User: The target is an anti-sigma factor antagonist from Pseudomonadota, possibly just one domain of it, and the binder is a 67-residue minibinder.

Target sequence: MELRTEESGEVLTLSPRGRIDHTNCDQFLAAIQPHVDRCGGAGVQLVFDLSELEYISSAGLRCFLMAAKQVKPRGGTVAVAAMNPIVHEIFEISRFHLVFPIFATVSEALEQLSRQAPTQGRS

Starting binder sequence: QNNKKEQFEEIKETREFFKKFLKKLEKRLKKSKSKEEKKILRKLIEILKNFIDLMEELMEFIMEEDN

Predicted complex (target, then binder):
């Protein structure tokens, strides 16, 4: 399991690759923790790009919840994007889809979470 | 908005459904005389217990979101 990071404005994108289960969930949590720590503050948004994630267990899902428990009290949002059908089904079975904003693509997540001034009627 | 109440209740109902299903599996495990069936049932029970625990944590998280 490898983790890529990318910052775009006030959005931090974390991109795990492979599988997250009971054998490596502690490693995953340790890898994301420094980034989660830096997301504390006014309006910092966290996006998980799951496009290269093949599978996740309940142990892996708990890591996402632990991240949200740290980010949301600080005014941030934790969203997930680009899940394959298996991972998406696991999110739904666990009811995580009710609590985590889900986007079909990372681009949609970035657009939704970016701080863009409203564009109203152009003259 | 008040979607937190609806989310909490849906998670709670799902968790209660899984707890009832868990009890059925545990009864079946106790009555089973097949080593292969017992092995499958033990795995299913562990998976279900883990999801039940995770949904409990999710419910607690929703109730702590006052921001």
């Amino acid at each position: 399991m490898e983790l890529r990071t990318e910052e775009s404005g006030e959005v931090l994108t974390l991109s795990p690759r492979g599988r997250i289960d009971h054998t490596n969930c502690d490693q995953f949590l340790a890898a994301i923790q420094p980034h989660v720590d830096r997301c504390g503050g006014a309006g910092v948004q966290l996006v998980f790009d799951l496009s290269e994630l093949e599978y996740i267990s309940s142990a892996g899902l708990r890591c996402f919840l632990m991240a949200a428990k740290q980010v949301k009290p600080r005014g941030g949002t934790v969203a997930v994007a680009a899940m394959n059908p298996i991972v998406h089904e696991i999110f739904e079975i666990s009811r995580f889809h009710l609590v985590f904003p889900i986007f079909a693509t990372v681009s949609e997540a970035l657009e939704q979470l970016s701080r863009q001034a409203p564009t109203q009627g152009r003259s | 908005q008040n979607n937190k109440k609806e989310q909490f209740e849906e998670i709670k109902e799902t968790r209660e459904f899984f707890k009832k299903f868990l009890k059925k599996l545990e009864k079946r495990l106790k009555k089973s005389k097949s080593k292969e069936e017992k092995k499958i049932l033990r795995k299913l029970i562990e998976i279900l217990k883990n999801f039940i625990d995770l949904m409990e944590e999710l419910m607690e998280f929703i109730m702590e979101e006052d921001n």

Where do they meet?

Model: The binder's two helices lie against a mostly helical surface of the target. One stretch of that site includes Ser58, Leu61, Arg62, Leu65, Ala68, Lys69 and Lys72. The other includes Ile90, Ile93, Ser94, Phe96, Leu98 and Val99, with Arg95 in a loop. All structures and binding outcomes here come from computation, not measurement. Each variant is compared with the working design, the best so far, which begins as the starting sequence.

User: What does Phe51Asn do in the binder's second helix?

Model: Predicted affinity falls. Phe51 rests against the target's Ser94, whereas asparagine hydrogen-bonds to it, and the binder's Glu10 also picks up a salt bridge with the target's Arg95. These polar gains apparently do not make up for losing a broad aromatic surface. Phe51 stays.

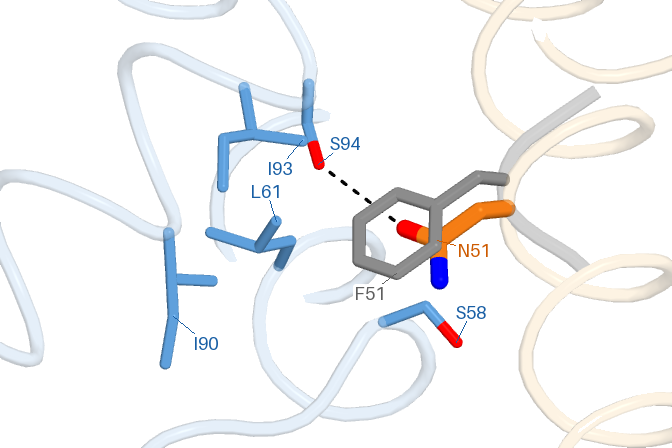
Phe51Asn near the target's Ser58, Ile90 and Ser94, with the old side chain in gray, the new one in orange and target residues in blue. In every panel, a dashed line is a polar contact in that particular model; the text follows the consensus of the predictions, so the two can differ.

User: And Ile11Val, in the first helix?

Model: This is predicted to strengthen binding. Both side chains lie against the target's Arg95, so the contacts do not explain the gain. Valine keeps isoleucine's branched, nonpolar character with one carbon fewer, which may let the helix settle more comfortably against the arginine. Val11 enters the working design.

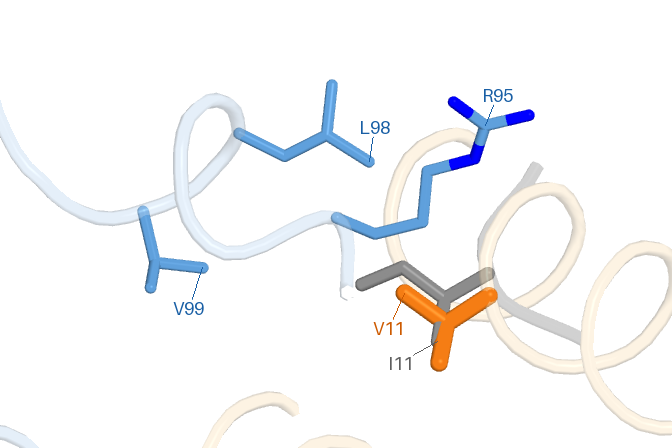
Ile11Val with the target's Arg95, Leu98 and Val99.

User: How does Leu54Met fare?

Model: It is computed to be unfavorable. Leu54, in the second helix, nestles among the target's Ser58, Leu61, Arg62 and Phe96. Methionine keeps Leu61 and Phe96 but loses the serine and arginine. Since both side chains are hydrophobic, shape is the likely difference, with branched leucine filling the space better than a flexible, unbranched chain. Leucine is retained.

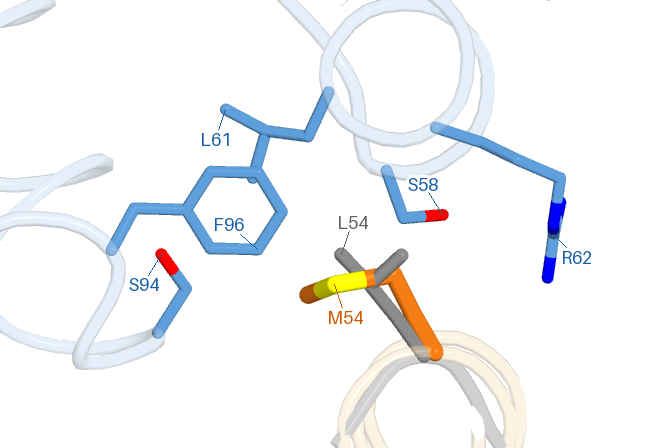
Leu54Met among the target's Ser58, Leu61, Arg62 and Phe96.

User: What about Phe51Lys?

Model: Predicted affinity decreases. In the current working design, Phe51 touches the target's Ile90 as well as Ser94. Lysine gives up both and only grazes Ser58. Elsewhere, the binder's Phe18 loses contact with the target's Ile93, while Glu10 adds packing against Arg95. A slender, charged side chain seems a poor replacement for a ring on this partly nonpolar patch, and it is not adopted.

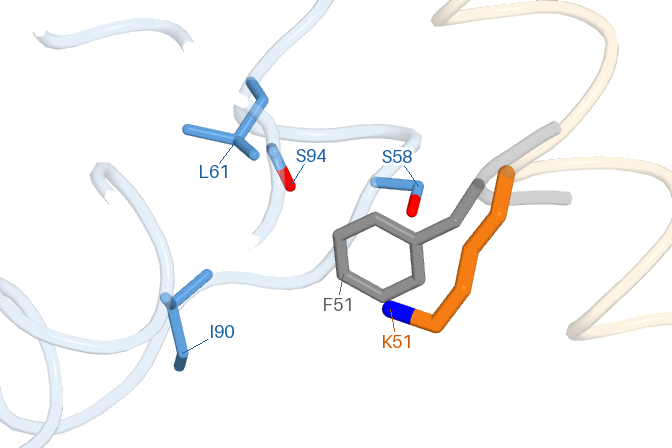
Phe51Lys beside the target's Ser58, Leu61, Ile90 and Ser94.

User: What happens with Glu10Gln?

Model: Predicted affinity is essentially unchanged. Glu10, in the first helix, now has a salt bridge with the target's Arg95 and leans on Leu98. Glutamine, similar in size but neutral, keeps only the Leu98 contact. The salt bridge therefore seems to add little, as is common where water competes for charged groups. With no gain, Glu10 remains.

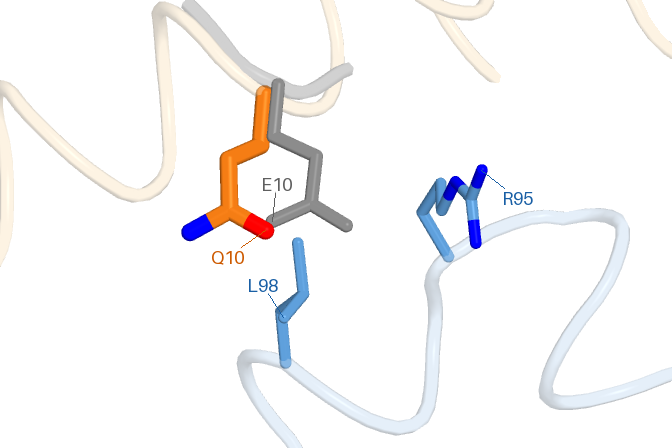
Glu10Gln with the target's Arg95 and Leu98.

User: What is the outcome for Leu54Asn?

Model: It is predicted to weaken binding greatly. Asparagine hydrogen-bonds to the backbone of the target's Ser58 and still meets Phe96, but leucine's packing against Ser58, Leu61 and Arg62 is gone. Burying an amide costs favorable interactions with water, which the new bond probably cannot repay. Together with methionine, this suggests that the position needs both nonpolar character and the proper shape. Leu54 stays.

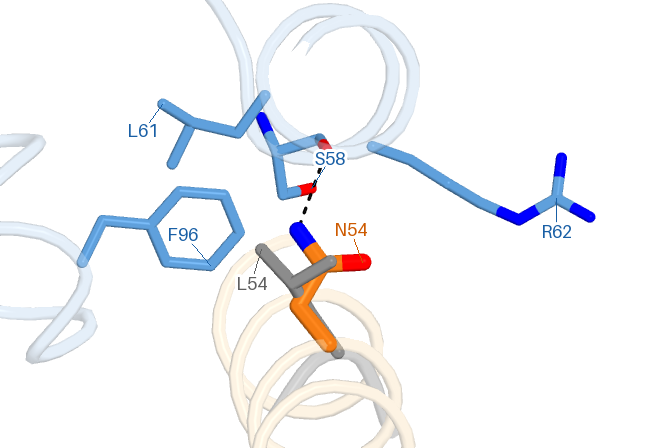
Leu54Asn surrounded by the target's Ser58, Leu61, Arg62 and Phe96.

User: And Phe61Gln, near the end of the second helix?

Model: Predicted affinity falls sharply. The phenylalanine ring spans the target's Leu65, Ala68, Lys69, Lys72 and Val99, while glutamine reaches only Leu65 and Lys69. Lysines have long hydrocarbon stems beneath their charged tips, so this patch offers more nonpolar surface than its sequence suggests. A narrow, polar side chain presumably leaves much of it uncovered. The working design keeps Phe61.

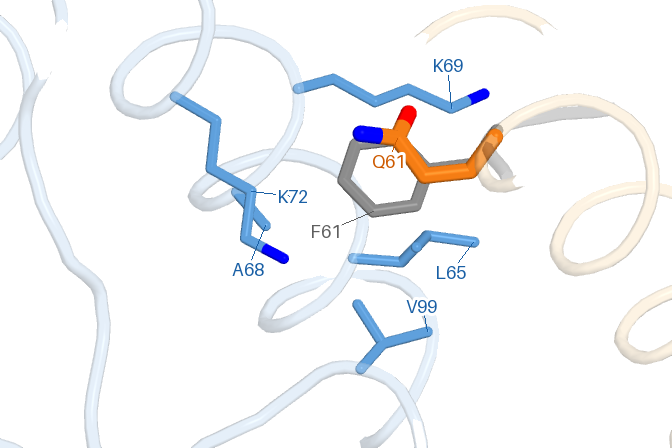
Phe61Gln against the target's Leu65, Ala68, Lys69, Lys72 and Val99.

User: How does Phe51Tyr compare?

Model: Predicted affinity rises. Tyrosine maintains the contact with the target's Ser94 and trades Ile90 for Ser58. It preserves the ring that asparagine and lysine lack, and its hydroxyl may suit a neighborhood bordered by serines, although no hydrogen bond is evident. Tyr51 joins Val11 in the working design.

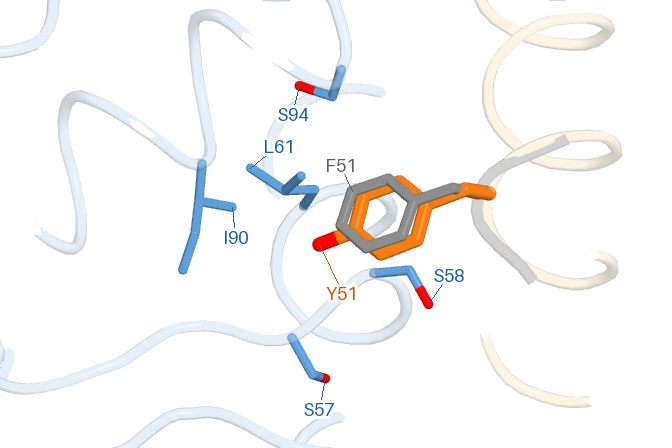
Phe51Tyr with the target's Ser57, Ser58, Leu61, Ile90 and Ser94.

User: What does Ile45Val do?

Model: It is predicted to be harmless, with no clear benefit. Neither side chain at this second-helix position makes a lasting contact with the target. The binder's Lys4 no longer sits close to the like-charged Lys72 of the target, but any relief of repulsion does not show in the outcome. Ile45 is kept.

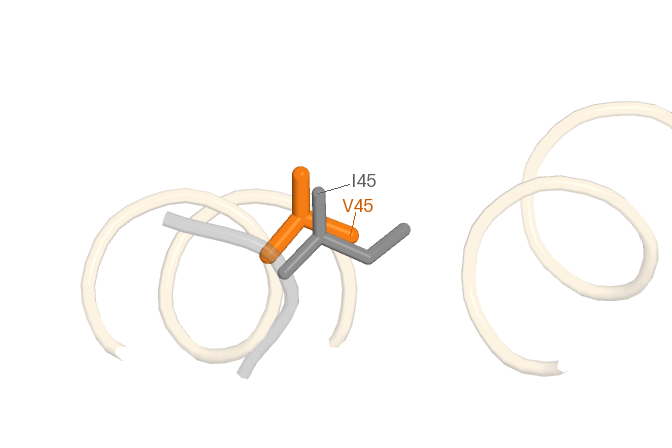
Ile45Val, with no target residue near enough to draw.

User: And Asn50Ile?

Model: This is computed to be strongly unfavorable. Asparagine and isoleucine alike only brush the target's Ser58, so the local contacts do not account for so large an effect. Further along the second helix, the binder's Glu57 loses its packing against the target's Arg62. A bulky, branched side chain might shift how the helix sits, but that is conjecture. Asn50 remains.

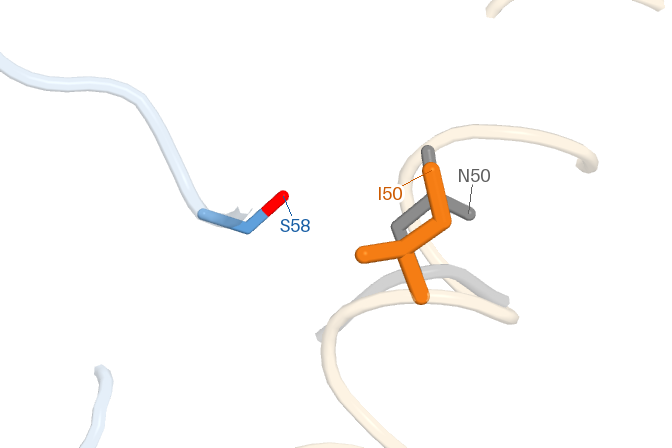
Asn50Ile next to the target's Ser58.

User: What about Ser34Asp, in the binder's loop?

Model: Predicted affinity holds steady. Neither serine nor aspartate engages the target consistently from the loop between the helices, so the added negative charge has no obvious partner there. The substitution is not carried forward.

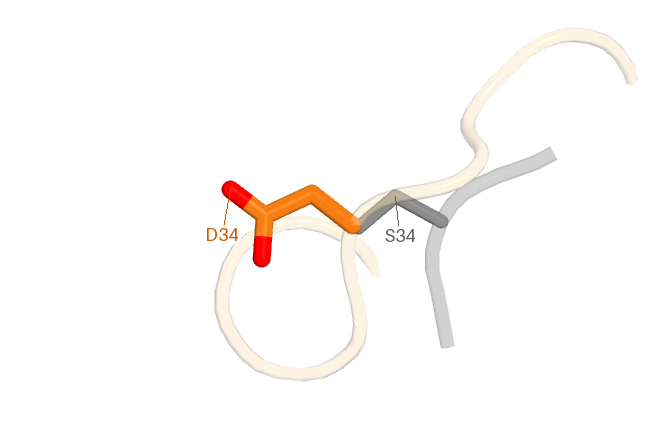
Ser34Asp, with no target residue within drawing range.

User: How does Leu58Thr turn out?

Model: It is predicted to be harmful. The binder's Leu58, in the second helix, presses against the target's Arg95, Phe96 and Val99. Threonine makes only glancing contact with Leu65, Phe96 and Val99. It is shorter and carries a hydroxyl, so it probably fills this largely hydrophobic space poorly. Leu58 stays.

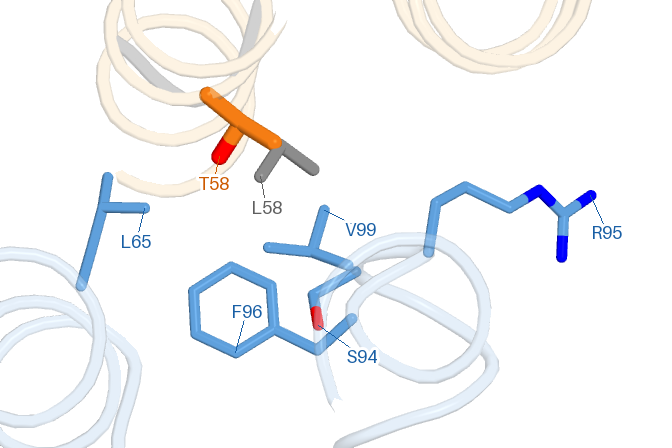
Leu58Thr facing the target's Leu65, Arg95, Phe96 and Val99.

User: What is the effect of Lys43Asp?

Model: The predicted effect on binding is negligible. This reverses a charge in the second helix, but neither residue has a stable contact with the target, which probably explains the indifference. The working design keeps lysine.

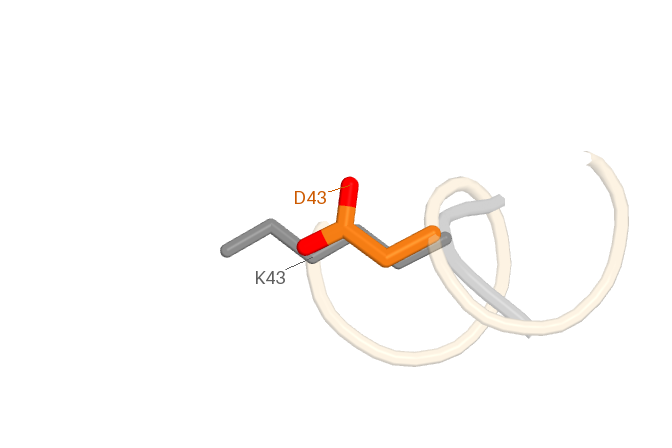
Lys43Asp, with no target residue close enough to show.

User: And Met55Phe?

Model: Predicted affinity stays about level. Met55, in the second helix, just skims the target's Ser94, and phenylalanine sits more fully against it. The ring evidently has room, but closer contact with a small polar residue seems to offer little. Methionine is retained.

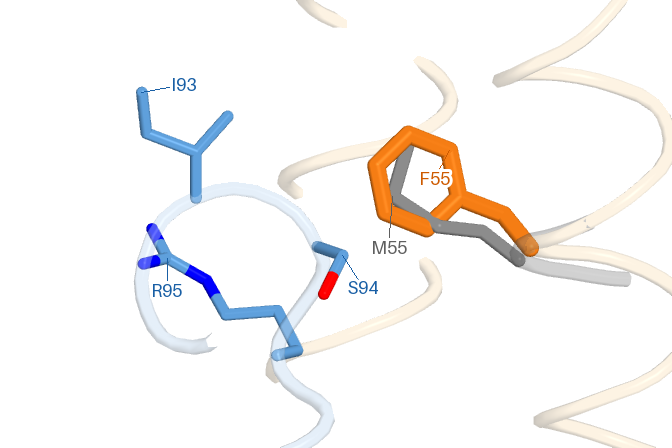
Met55Phe near the target's Ile93, Ser94 and Arg95.

User: What does Arg28Gln do?

Model: It is computed to be neutral. This first-helix position forms no persistent contact with the target as either residue, so removing its positive charge has no apparent interaction to disturb. Arg28 remains.

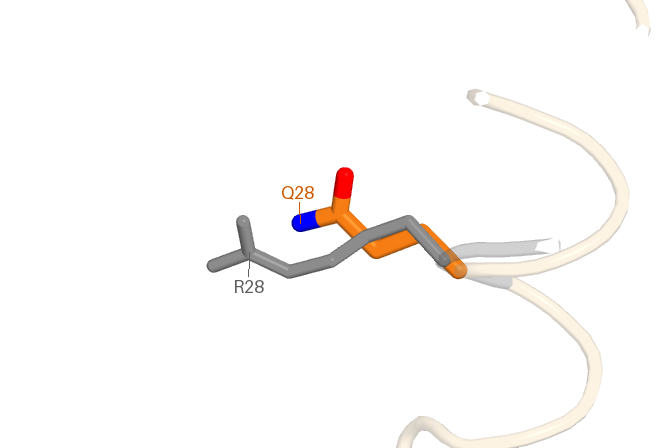
Arg28Gln, with no target residue in range to draw.

User: How about Gln7Met?

Model: Predicted affinity hardly moves. Gln7, early in the first helix, lies against the target's Leu98 and hydrogen-bonds to its backbone. Methionine keeps the packing but loses the bond. Either that bond contributes little or the more hydrophobic side chain compensates for it. Gln7 is kept.

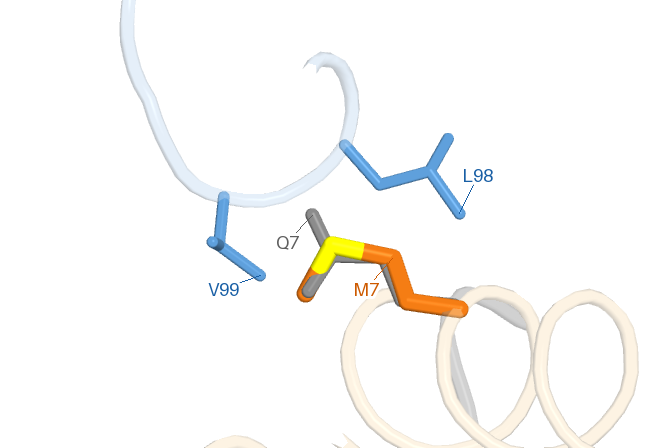
Gln7Met with the target's Leu98 and Val99.

User: And Leu58Val?

Model: Predicted affinity decreases. Valine still meets the target's Phe96 and Val99 but no longer reaches Arg95. It is nonpolar and roughly the shape of threonine, so the hydroxyl is unlikely to be the whole explanation for that earlier result. Both lack leucine's reach, and both branch next to the backbone, which helices tend to disfavor. Leu58 stays.

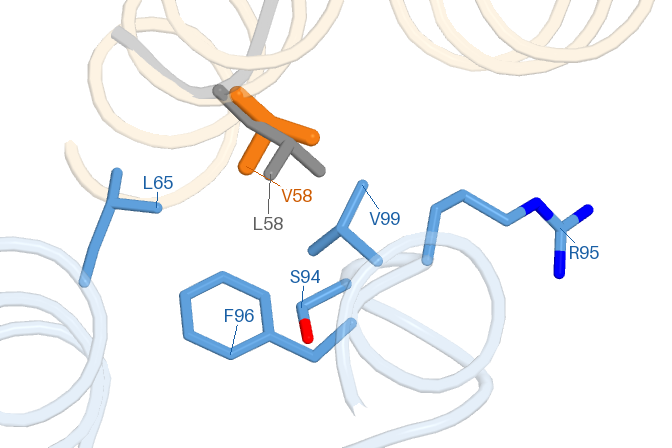
Leu58Val facing the target's Leu65, Arg95, Phe96 and Val99.

User: Which design comes out best overall?

Model: The one carrying Ile11Val + Phe51Tyr. Its predicted affinity is higher than that of the starting binder, and its interface is modelled with confidence.

Final binder sequence: QNNKKEQFEEVKETREFFKKFLKKLEKRLKKSKSKEEKKILRKLIEILKNYIDLMEELMEFIMEEDN

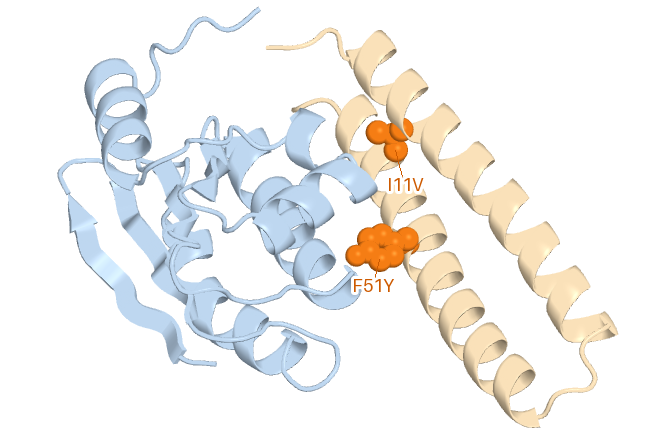
The whole final complex, with the target in pale blue, the binder in pale orange and the side chains of Ile11Val + Phe51Tyr as orange spheres.

User: So what does this target want from a binder?

Model: The predictions favor a well-fitted hydrophobic face on the binder's second helix. Position 54 does best with leucine, set among the target's Ser58, Leu61, Arg62 and Phe96. Position 58 also prefers leucine, long enough to reach Arg95 as well as Phe96 and Val99. Phenylalanine at 61 covers the patch from Leu65 to Lys72 along with Val99. Position 51 favors an aromatic ring, with tyrosine against the target's Ser58 and Ser94 the best of those tried.

On the first helix, valine is preferred to isoleucine at 11, beside the target's Arg95. The binder's Thr14, Phe18, Glu57 and Ile62 also contact the target, but their preferences are untested. The polar interactions of Gln7 and Glu10 appear individually replaceable, and the substitutions away from the interface leave predicted affinity about the same.

The predictions argue against shortening Leu58, changing the shape of Leu54, or swapping the interface's leucines and rings for small or flexible polar side chains, even when a hydrogen bond results. They also disfavor isoleucine in place of Asn50, a reminder that a position with little direct contact can still matter.